The target was a DNA alkylation repair enzyme from the Terrabacteria group, possibly a single domain of it.

Target sequence: MNAKEIIQIFYENGNEELAEPMAKYMRNRFEFLGIKSPKRKEISKEFIKEAKKTKRIDWGFVEKLWTLTEREFQYLACDYLRAMKKFLVEEDLEKLKDLVITKSWWDTVDSLDQTIGSINFPSDYIDEEMLKWSEDENFWLRRVAINHQRPRKDKTNTILLEKILKNNLNQTEFFINKAMGWALREYSKTDSKWVSDFILENKEGLSNLTIREASKYLD

Starting minibinder sequence: MSAAEALERVAEIIGGDDERIQEAFQDFFDIYVANNHGAEAVDAFHAAPEPSPQDKADLREAASFYLPFYGDGKTDADKLARVDELL

Predicted complex (target, then binder):
Amino acid sequence: MNAKEIIQIFYENGNEELAEPMAKYMRNRFEFLGIKSPKRKEISKEFIKEAKKTKRIDWGFVEKLWTLTEREFQYLACDYLRAMKKFLVEEDLEKLKDLVITKSWWDTVDSLDQTIGSINFPSDYIDEEMLKWSEDENFWLRRVAINHQRPRKDKTNTILLEKILKNNLNQTEFFINKAMGWALREYSKTDSKWVSDFILENKEGLSNLTIREASKYLD
Amino acid sequence: MSAAEALERVAEIIGGDDERIQEAFQDFFDIYVANNHGAEAVDAFHAAPEPSPQDKADLREAASFYLPFYGDGKTDADKLARVDELL
């Protein structure tokens, strides 16, 4: 199954009755074919299985999907990259950055953040780039930087986490304050004292939203 | 029941035994509220001693929007019915 065939299959599996509510949920920022996640994974399963056998990322395919109108094509690109993440190299980060900042919304950004965080882990290069992203004017890049370590548990680089979070104190942007709360909540499952200390030391710069989320599992 | 407790119980219906899905729904609900009513409405929801009629409508609608993206496609209608019964 080639790239043109999977794109055609997506068009053929659209459902107009679902497209409208799915678009409304994304604040009508994007058009939808109307393919729910279970069906999207079902119809793409064979394509992704064959793609993994190639052991290399087809960036032309990813870029094509990102240009298509309907949002499920960007979801397919995210699913493809996640399945293919073992084949990503540090040089691919610039292409991933372009995806994060293009057609940006939380649905794609929060899929890409895990994929980015997995590149050659542990990687000094990715760590240095995430610190730079944490200061970017584009808050979607800052959100990726805040969240890219979320699944790492006891392998979390807490020096990097602290720097990234401090770079994002005093924010009014909901998506940043929510991301900081999410990252702190997740890490509190591994080291609740570290998170408690961080909140106490930085309380003035943290939003109520961040503190509430970060404190969910603290005593 | 506080508004926050109502959210937790809806999240339990949506996620079942999967605590990751329960958390994901709660995070999604905050985004839903922020998108529809503004960021300060999120704080107001979590401070409310009881869910308002609007809070109940938001919980129901957020559940109905969440399931097309993350639901199993098989138990979605049953889960929505249980949410309606709870609220």

Every structure and binding effect described here was predicted by computation, not measured.

## Variant 1: Phe28→His

Following Phe28→His in the binder's second helix, predicted binding was enhanced. The phenylalanine had rested against target Tyr25 and Trp106, whereas the histidine touched only Trp106. A smaller, more polar ring may have suited this spot, though the contacts alone did not explain the gain. This variant became the working design.

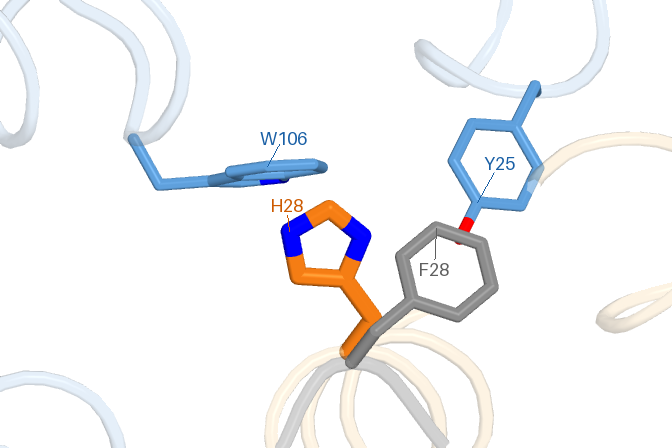
Binder Phe28→His, with the old side chain in gray, the new one in orange, and target Tyr25 and Trp106 in blue. Each close-up shows one of several predicted models, with close polar atoms joined by dashes; the discussion ignores those that don't recur across predictions.

## Variant 2: Phe65→Lys

Applied to the working design, Phe65→Lys in the fourth helix was predicted to disfavor binding. The ring had covered target Pro21 and Tyr25, but lysine reached only Tyr25. Trading nonpolar surface for a positive charge near target Lys24 was a plausible cost, and Phe65 stayed.

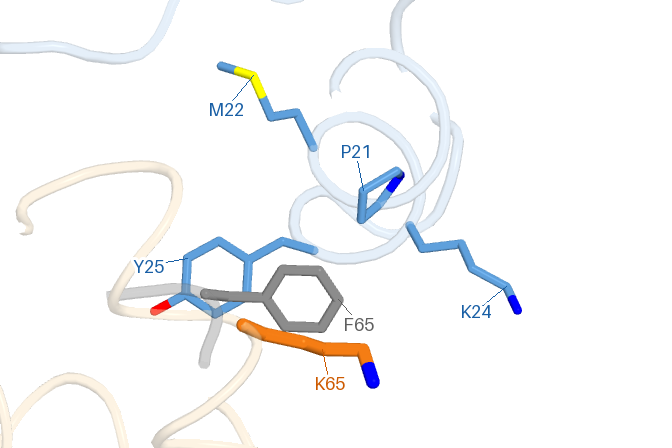
Binder Phe65→Lys beside target Pro21, Met22, Lys24 and Tyr25.

## Variant 3: Tyr32→Trp

Here Tyr32→Trp was examined in the binder's second helix. Modelled binding was essentially unaffected by it. Either ring lay against target Tyr25. Elsewhere, binder Phe65 gained contact with target Lys24, while binder Phe69 lost a backbone hydrogen bond to target Ser37. The larger ring offered no evident advantage and was not kept.

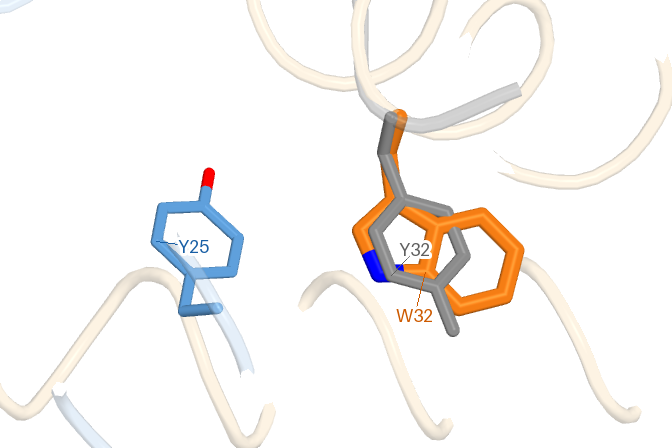
Binder Tyr32→Trp beside target Tyr25.

## Variant 4: Phe65→Met

Following Phe65→Met in the binder, computed binding was about the same. Methionine kept the contact with target Tyr25 and exchanged Pro21 for Lys24, while binder Asp76 gained a salt bridge to target Lys36. A flexible, uncharged chain apparently could stand in for the ring where lysine could not. The working design was unchanged.

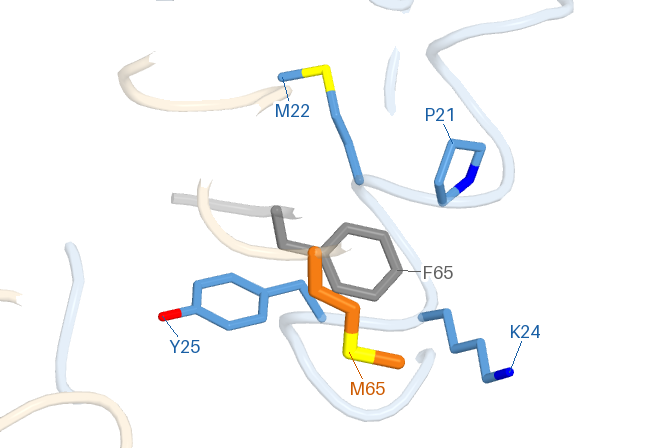
Binder Phe65→Met with target Pro21, Met22, Lys24 and Tyr25.

## Variant 5: Asn35→Asp and Phe65→Tyr

Applied together to the working design, Asn35→Asp and Phe65→Tyr were predicted to favor binding. In the second helix, Asn35 had leaned on target Arg27 and Trp105. Aspartate kept Trp105, formed salt bridges with target Arg27 and Arg29, and made a backbone hydrogen bond to Arg27.

Binder Tyr65 retained target Tyr25 but not Pro21. Nearby, binder Glu61 and Tyr66 gained contact with that tyrosine, while binder Phe69 slipped off target Met22 and Met26. Placing an acid beside the arginines was an appealing explanation, but neither swap was tested alone. Both were carried forward.

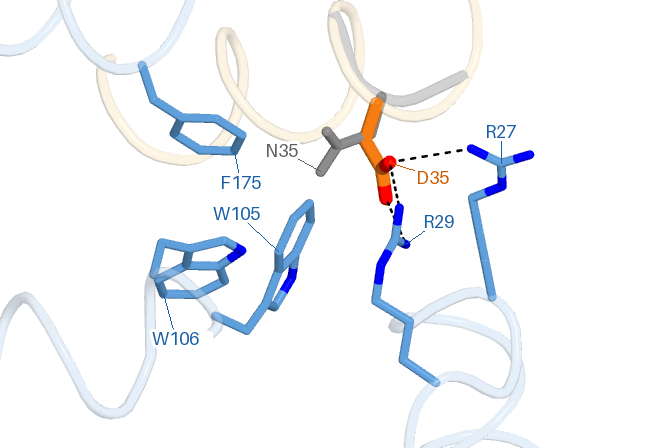
Binder Asn35→Asp among target Arg27, Arg29, Trp105, Trp106 and Phe175.

## Variant 6: Tyr66→Phe

This variant examined Tyr66→Phe in the binder's fourth helix. Predicted binding was little affected. The tyrosine had touched target Tyr25 and Trp106, whereas phenylalanine found no lasting partner. Binder His28 gained packing and a hydrogen bond with target Tyr25, which may have offset the loss. Tyr66 was retained.

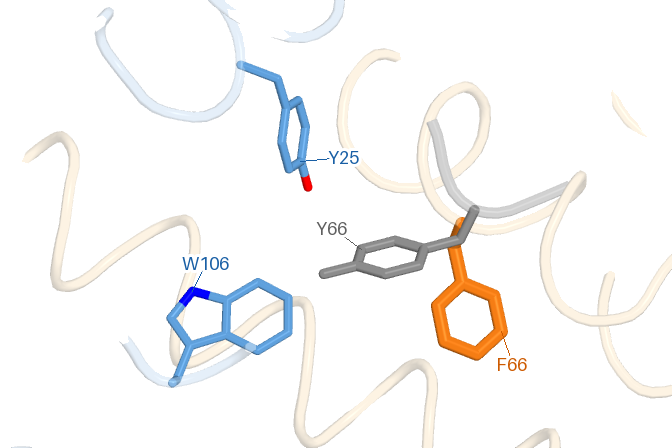
Binder Tyr66→Phe near target Tyr25 and Trp106.

## Variant 7: Tyr32→Met

Following Tyr32→Met in the binder, predicted binding was greatly reduced. Methionine gave up the ring's contact with target Tyr25 and only grazed Arg27. Binder Asp35 also lost its salt bridge to target Arg29, its backbone hydrogen bond to Arg27 and its contact with Trp105. Since tryptophan had been tolerated, position 32 seemed to need an aromatic ring, perhaps to brace its neighbors. The swap was discarded.

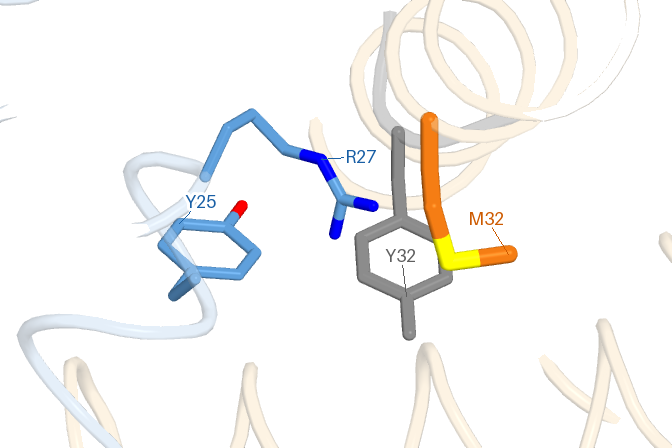
Binder Tyr32→Met with target Tyr25 and Arg27.

## Variant 8: Arg20→Glu and Asp35→Asn

Introduced into the working design's second helix, Arg20→Glu and Asp35→Asn disfavored binding in the model. Arg20 had formed a salt bridge with target Glu186, albeit close to the like-charged Lys189, and glutamate made no stable contact. Asn35 still touched target Arg27 and Trp105 but, being neutral, lost the salt bridges to Arg27 and Arg29. Both swaps removed charge pairing, so either could have been responsible. Neither was kept.

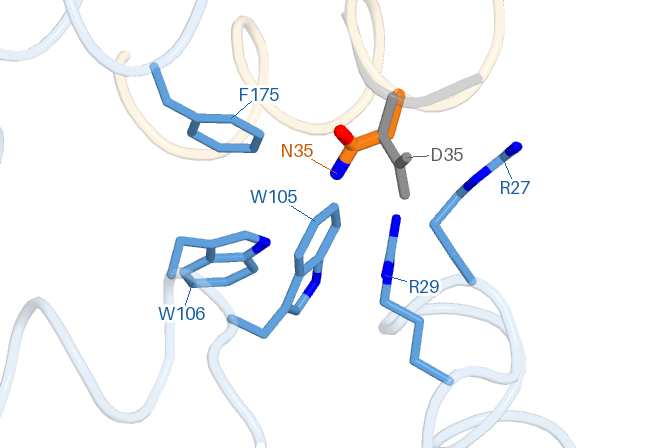
Binder Asp35→Asn among target Arg27, Arg29, Trp105, Trp106 and Phe175.

## Variant 9: Gln26→Val and Tyr66→His

Here the binder swaps Gln26→Val and Tyr66→His were examined. Computed binding was sharply diminished by them. In the second helix, Gln26 had only brushed target Lys216, and valine had no consistent contact. His66 hydrogen-bonded to target Tyr25 in place of the former packing against Tyr25 and Trp106. Binder Tyr32 also parted from target Tyr25, suggesting a wider disturbance that could not be assigned to either swap. Both were dropped.

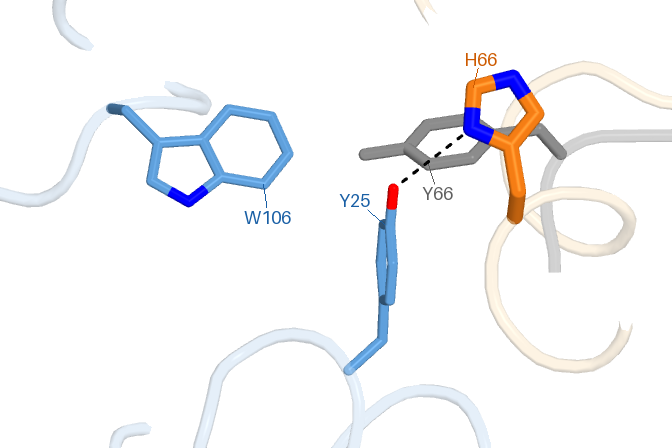
Binder Tyr66→His near target Tyr25 and Trp106.

## Variant 10: Glu23→Leu

After Glu23→Leu in the binder's second helix, predicted binding fell steeply. Despite lying near target Glu186, the glutamate had formed a salt bridge with target Lys189 and had both packed against and hydrogen-bonded to Tyr217. Leucine merely rested on target Lys216. A hydrocarbon chain could supply neither polar interaction, which probably accounted for the fall. Glu23 stayed.

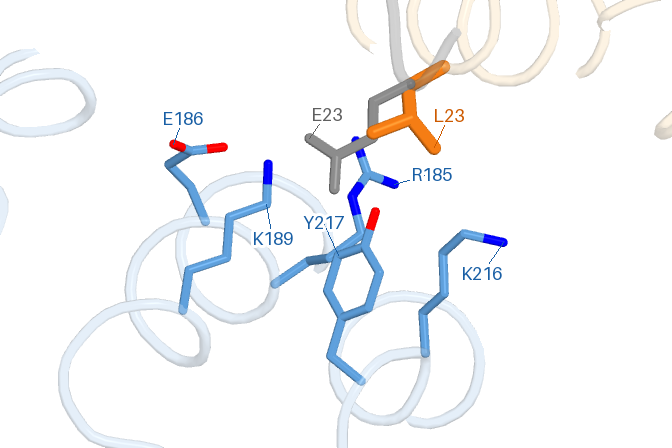
Binder Glu23→Leu among target Arg185, Glu186, Lys189, Lys216 and Tyr217.

## Variant 11: Tyr65→Leu

Applied to the working design, Tyr65→Leu was predicted to disfavor binding. Leucine touched target Pro21 and Lys24 as well as the tyrosine's partner, Tyr25, so wider contact was no guarantee of improvement. Meanwhile binder Tyr32 lost target Tyr25, and binder Arg20 lost target Glu186. The branched chain may have fitted less comfortably than a ring or a pliable methionine, and it was not adopted.

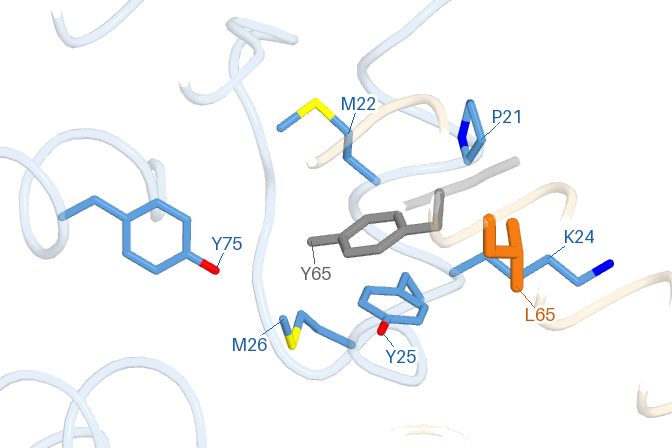
Binder Tyr65→Leu with target Pro21, Met22, Lys24, Tyr25, Met26 and Tyr75.

## Variant 12: Glu23→Asp

Here Glu23→Asp was examined in the binder. Modelled binding was diminished by it. Aspartate preserved the salt bridge to target Lys189 and the hydrogen bond to Tyr217, and added a bridge to Lys216. However, it no longer packed against Tyr217, and binder Arg20 lost its pairing with target Glu186. The penalty was milder than with leucine, suggesting that both charge and reach mattered. Glutamate was retained.

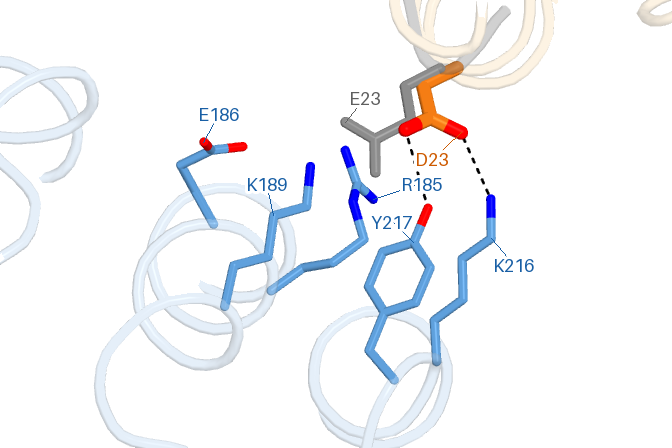
Binder Glu23→Asp among target Arg185, Glu186, Lys189, Lys216 and Tyr217.

## Variant 13: Pro68→Val

Following Pro68→Val in the binder's fourth helix, predicted binding was enhanced. Proline had lain against target Lys36. Valine instead met target Pro21 and Met22, and both it and binder Leu67 made backbone hydrogen bonds to Lys36. Binder Tyr65 gained target Pro21 and Lys24, while binder Glu61 and Tyr66 left target Tyr25. Removing proline's backbone constraint may have let this segment settle onto the nonpolar patch. Val68 joined the working design.

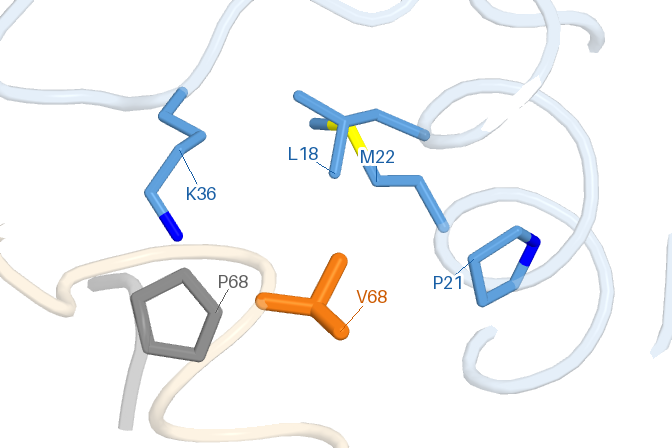
Binder Pro68→Val, with the old binder laid onto the new pose, beside target Leu18, Pro21, Met22 and Lys36.

## Variant 14: Asp30→Ser

In the working design's second helix, Asp30→Ser was computed to be roughly binding-neutral. Serine still touched target Lys178 but lacked the aspartate's salt bridge to it. The swap also removed a negative charge from beside target Glu213, so lost attraction and relieved repulsion may have cancelled. Asp30 remained.

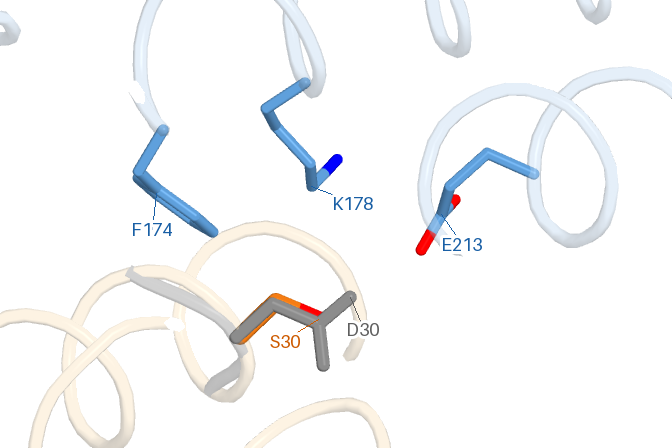
Binder Asp30→Ser with target Phe174, Lys178 and Glu213.

## Variant 15: Val68→Tyr and Phe69→Trp

This variant examined Val68→Tyr and Phe69→Trp in the binder's fourth helix. Predicted binding was diminished by the pair. Tyr68 touched target Leu18, Pro21 and Lys36 but lost valine's contact with Met22, and the backbone hydrogen bonds to Lys36 disappeared. Trp69 kept target Met22, Tyr25, Met26 and Phe32 and added Tyr75, yet lost the backbone hydrogen bond with Ser37. Extra bulk at either position may have displaced the binder's backbone. Neither swap was kept.

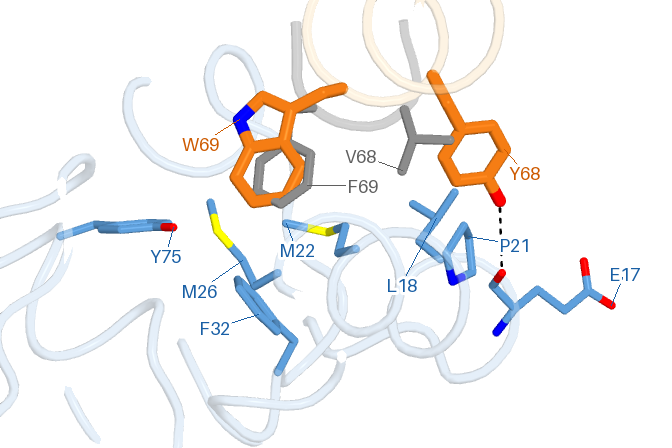
Binder Val68→Tyr and Phe69→Trp with target Leu18, Pro21, Met22, Met26, Phe32 and Tyr75.

## Variant 16: Ala39→Gly

Following Ala39→Gly in the binder's third helix, modelled binding was practically unaltered. Alanine's methyl group had sat against target Phe174, which glycine scarcely reached. That small contact apparently contributed little, and the working design kept Ala39.

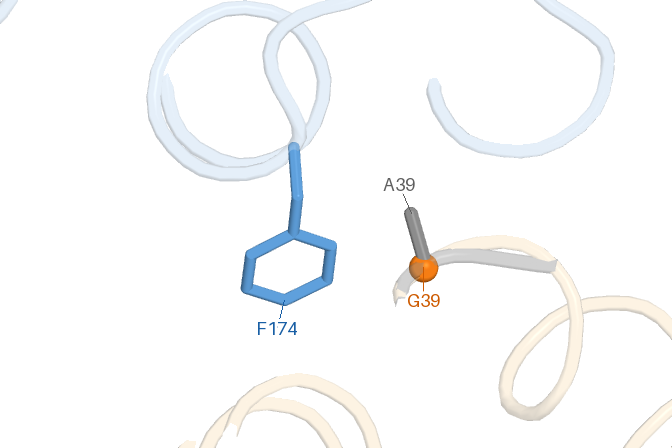
Binder Ala39→Gly beside target Phe174.

## Variant 17: Asp35→His and His46→Leu

Applied to the working design, Asp35→His and His46→Leu were predicted to disfavor binding. His35 lay against target Arg27, Trp105 and Phe175, without the aspartate's salt bridges or backbone hydrogen bond. In the binder's third helix, Leu46 touched target Arg212 as histidine had. Lost charge pairing seemed the likelier cause, although the swaps were not separated. Both were set aside.

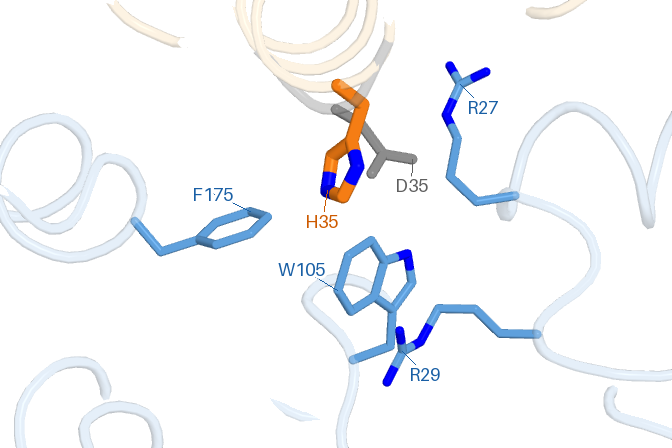
Binder Asp35→His among target Arg27, Arg29, Trp105 and Phe175.

## Variant 18: Asp35→Trp and His46→Gln

Here the binder swaps Asp35→Trp and His46→Gln were examined. Computed binding was diminished by them. Tryptophan spread over target Arg27, Arg29 and Trp105 but could form no salt bridges, while glutamine maintained the contact with target Arg212. Binder Val42 also lost target Phe174, as in the previous variant. Packing seemed a poor substitute for charge at position 35, though position 46 may have shared the cost. Neither swap was adopted.

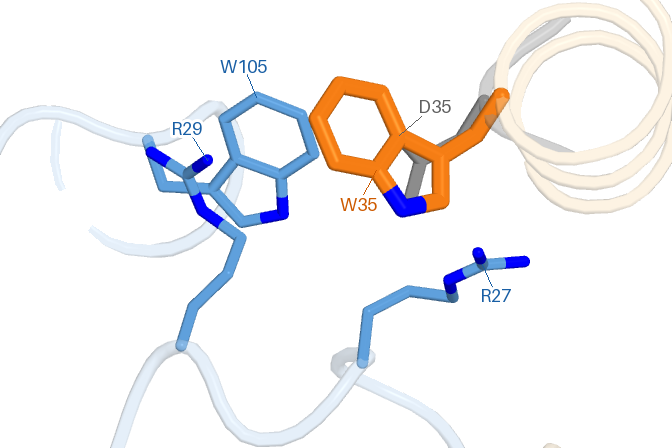
Binder Asp35→Trp with target Arg27, Arg29 and Trp105.

## The resulting design

The best design was variant 13, carrying Phe28→His, Asn35→Asp, Phe65→Tyr and Pro68→Val. It was predicted to bind far better than the starting minibinder, and its interface was modelled with confidence.

Final sequence: MSAAEALERVAEIIGGDDERIQEAFQDHFDIYVADNHGAEAVDAFHAAPEPSPQDKADLREAASYYLVFYGDGKTDADKLARVDELL

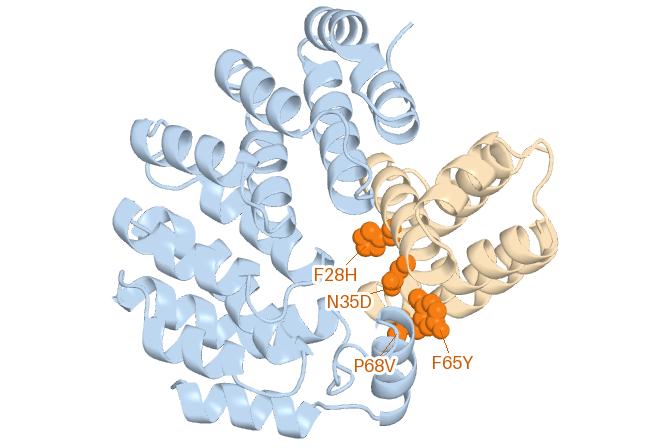
The whole final complex, with the target in pale blue, the binder in pale orange and the side chains that differ from the start as orange spheres.

## What the predictions favored

Along the binder's second helix, the predictions favored acids facing basic target residues: glutamate at 23, reaching Lys189 and Tyr217, and aspartate at 35, beside Arg27 and Arg29, although position 35 was only ever changed alongside another. They preferred histidine to phenylalanine at 28, against target Trp106, and an aromatic ring at 32, against target Tyr25. Other modelled contacts went untested, including binder Asp27 with target Lys178 and Arg185, binder Ile31 with target Trp106, Phe174 and Phe175, and binder Asp43 with target Arg212.

In the fourth helix, they favored uncharged side chains over the target patch around Pro21, Met22 and Tyr25: an aromatic ring or possibly methionine at 65, and valine rather than proline at 68, next to Phe69. Serine at binder position 30, glycine at 39 and phenylalanine at 66 were tolerated without benefit.

The predictions argued against shortening binder Glu23 or making it nonpolar, removing the ring at 32, and placing lysine or leucine at 65. On the less certain evidence of paired swaps, they also disfavored giving up the charge at 35, combining Val26 with His66, and enlarging positions 68 and 69 together.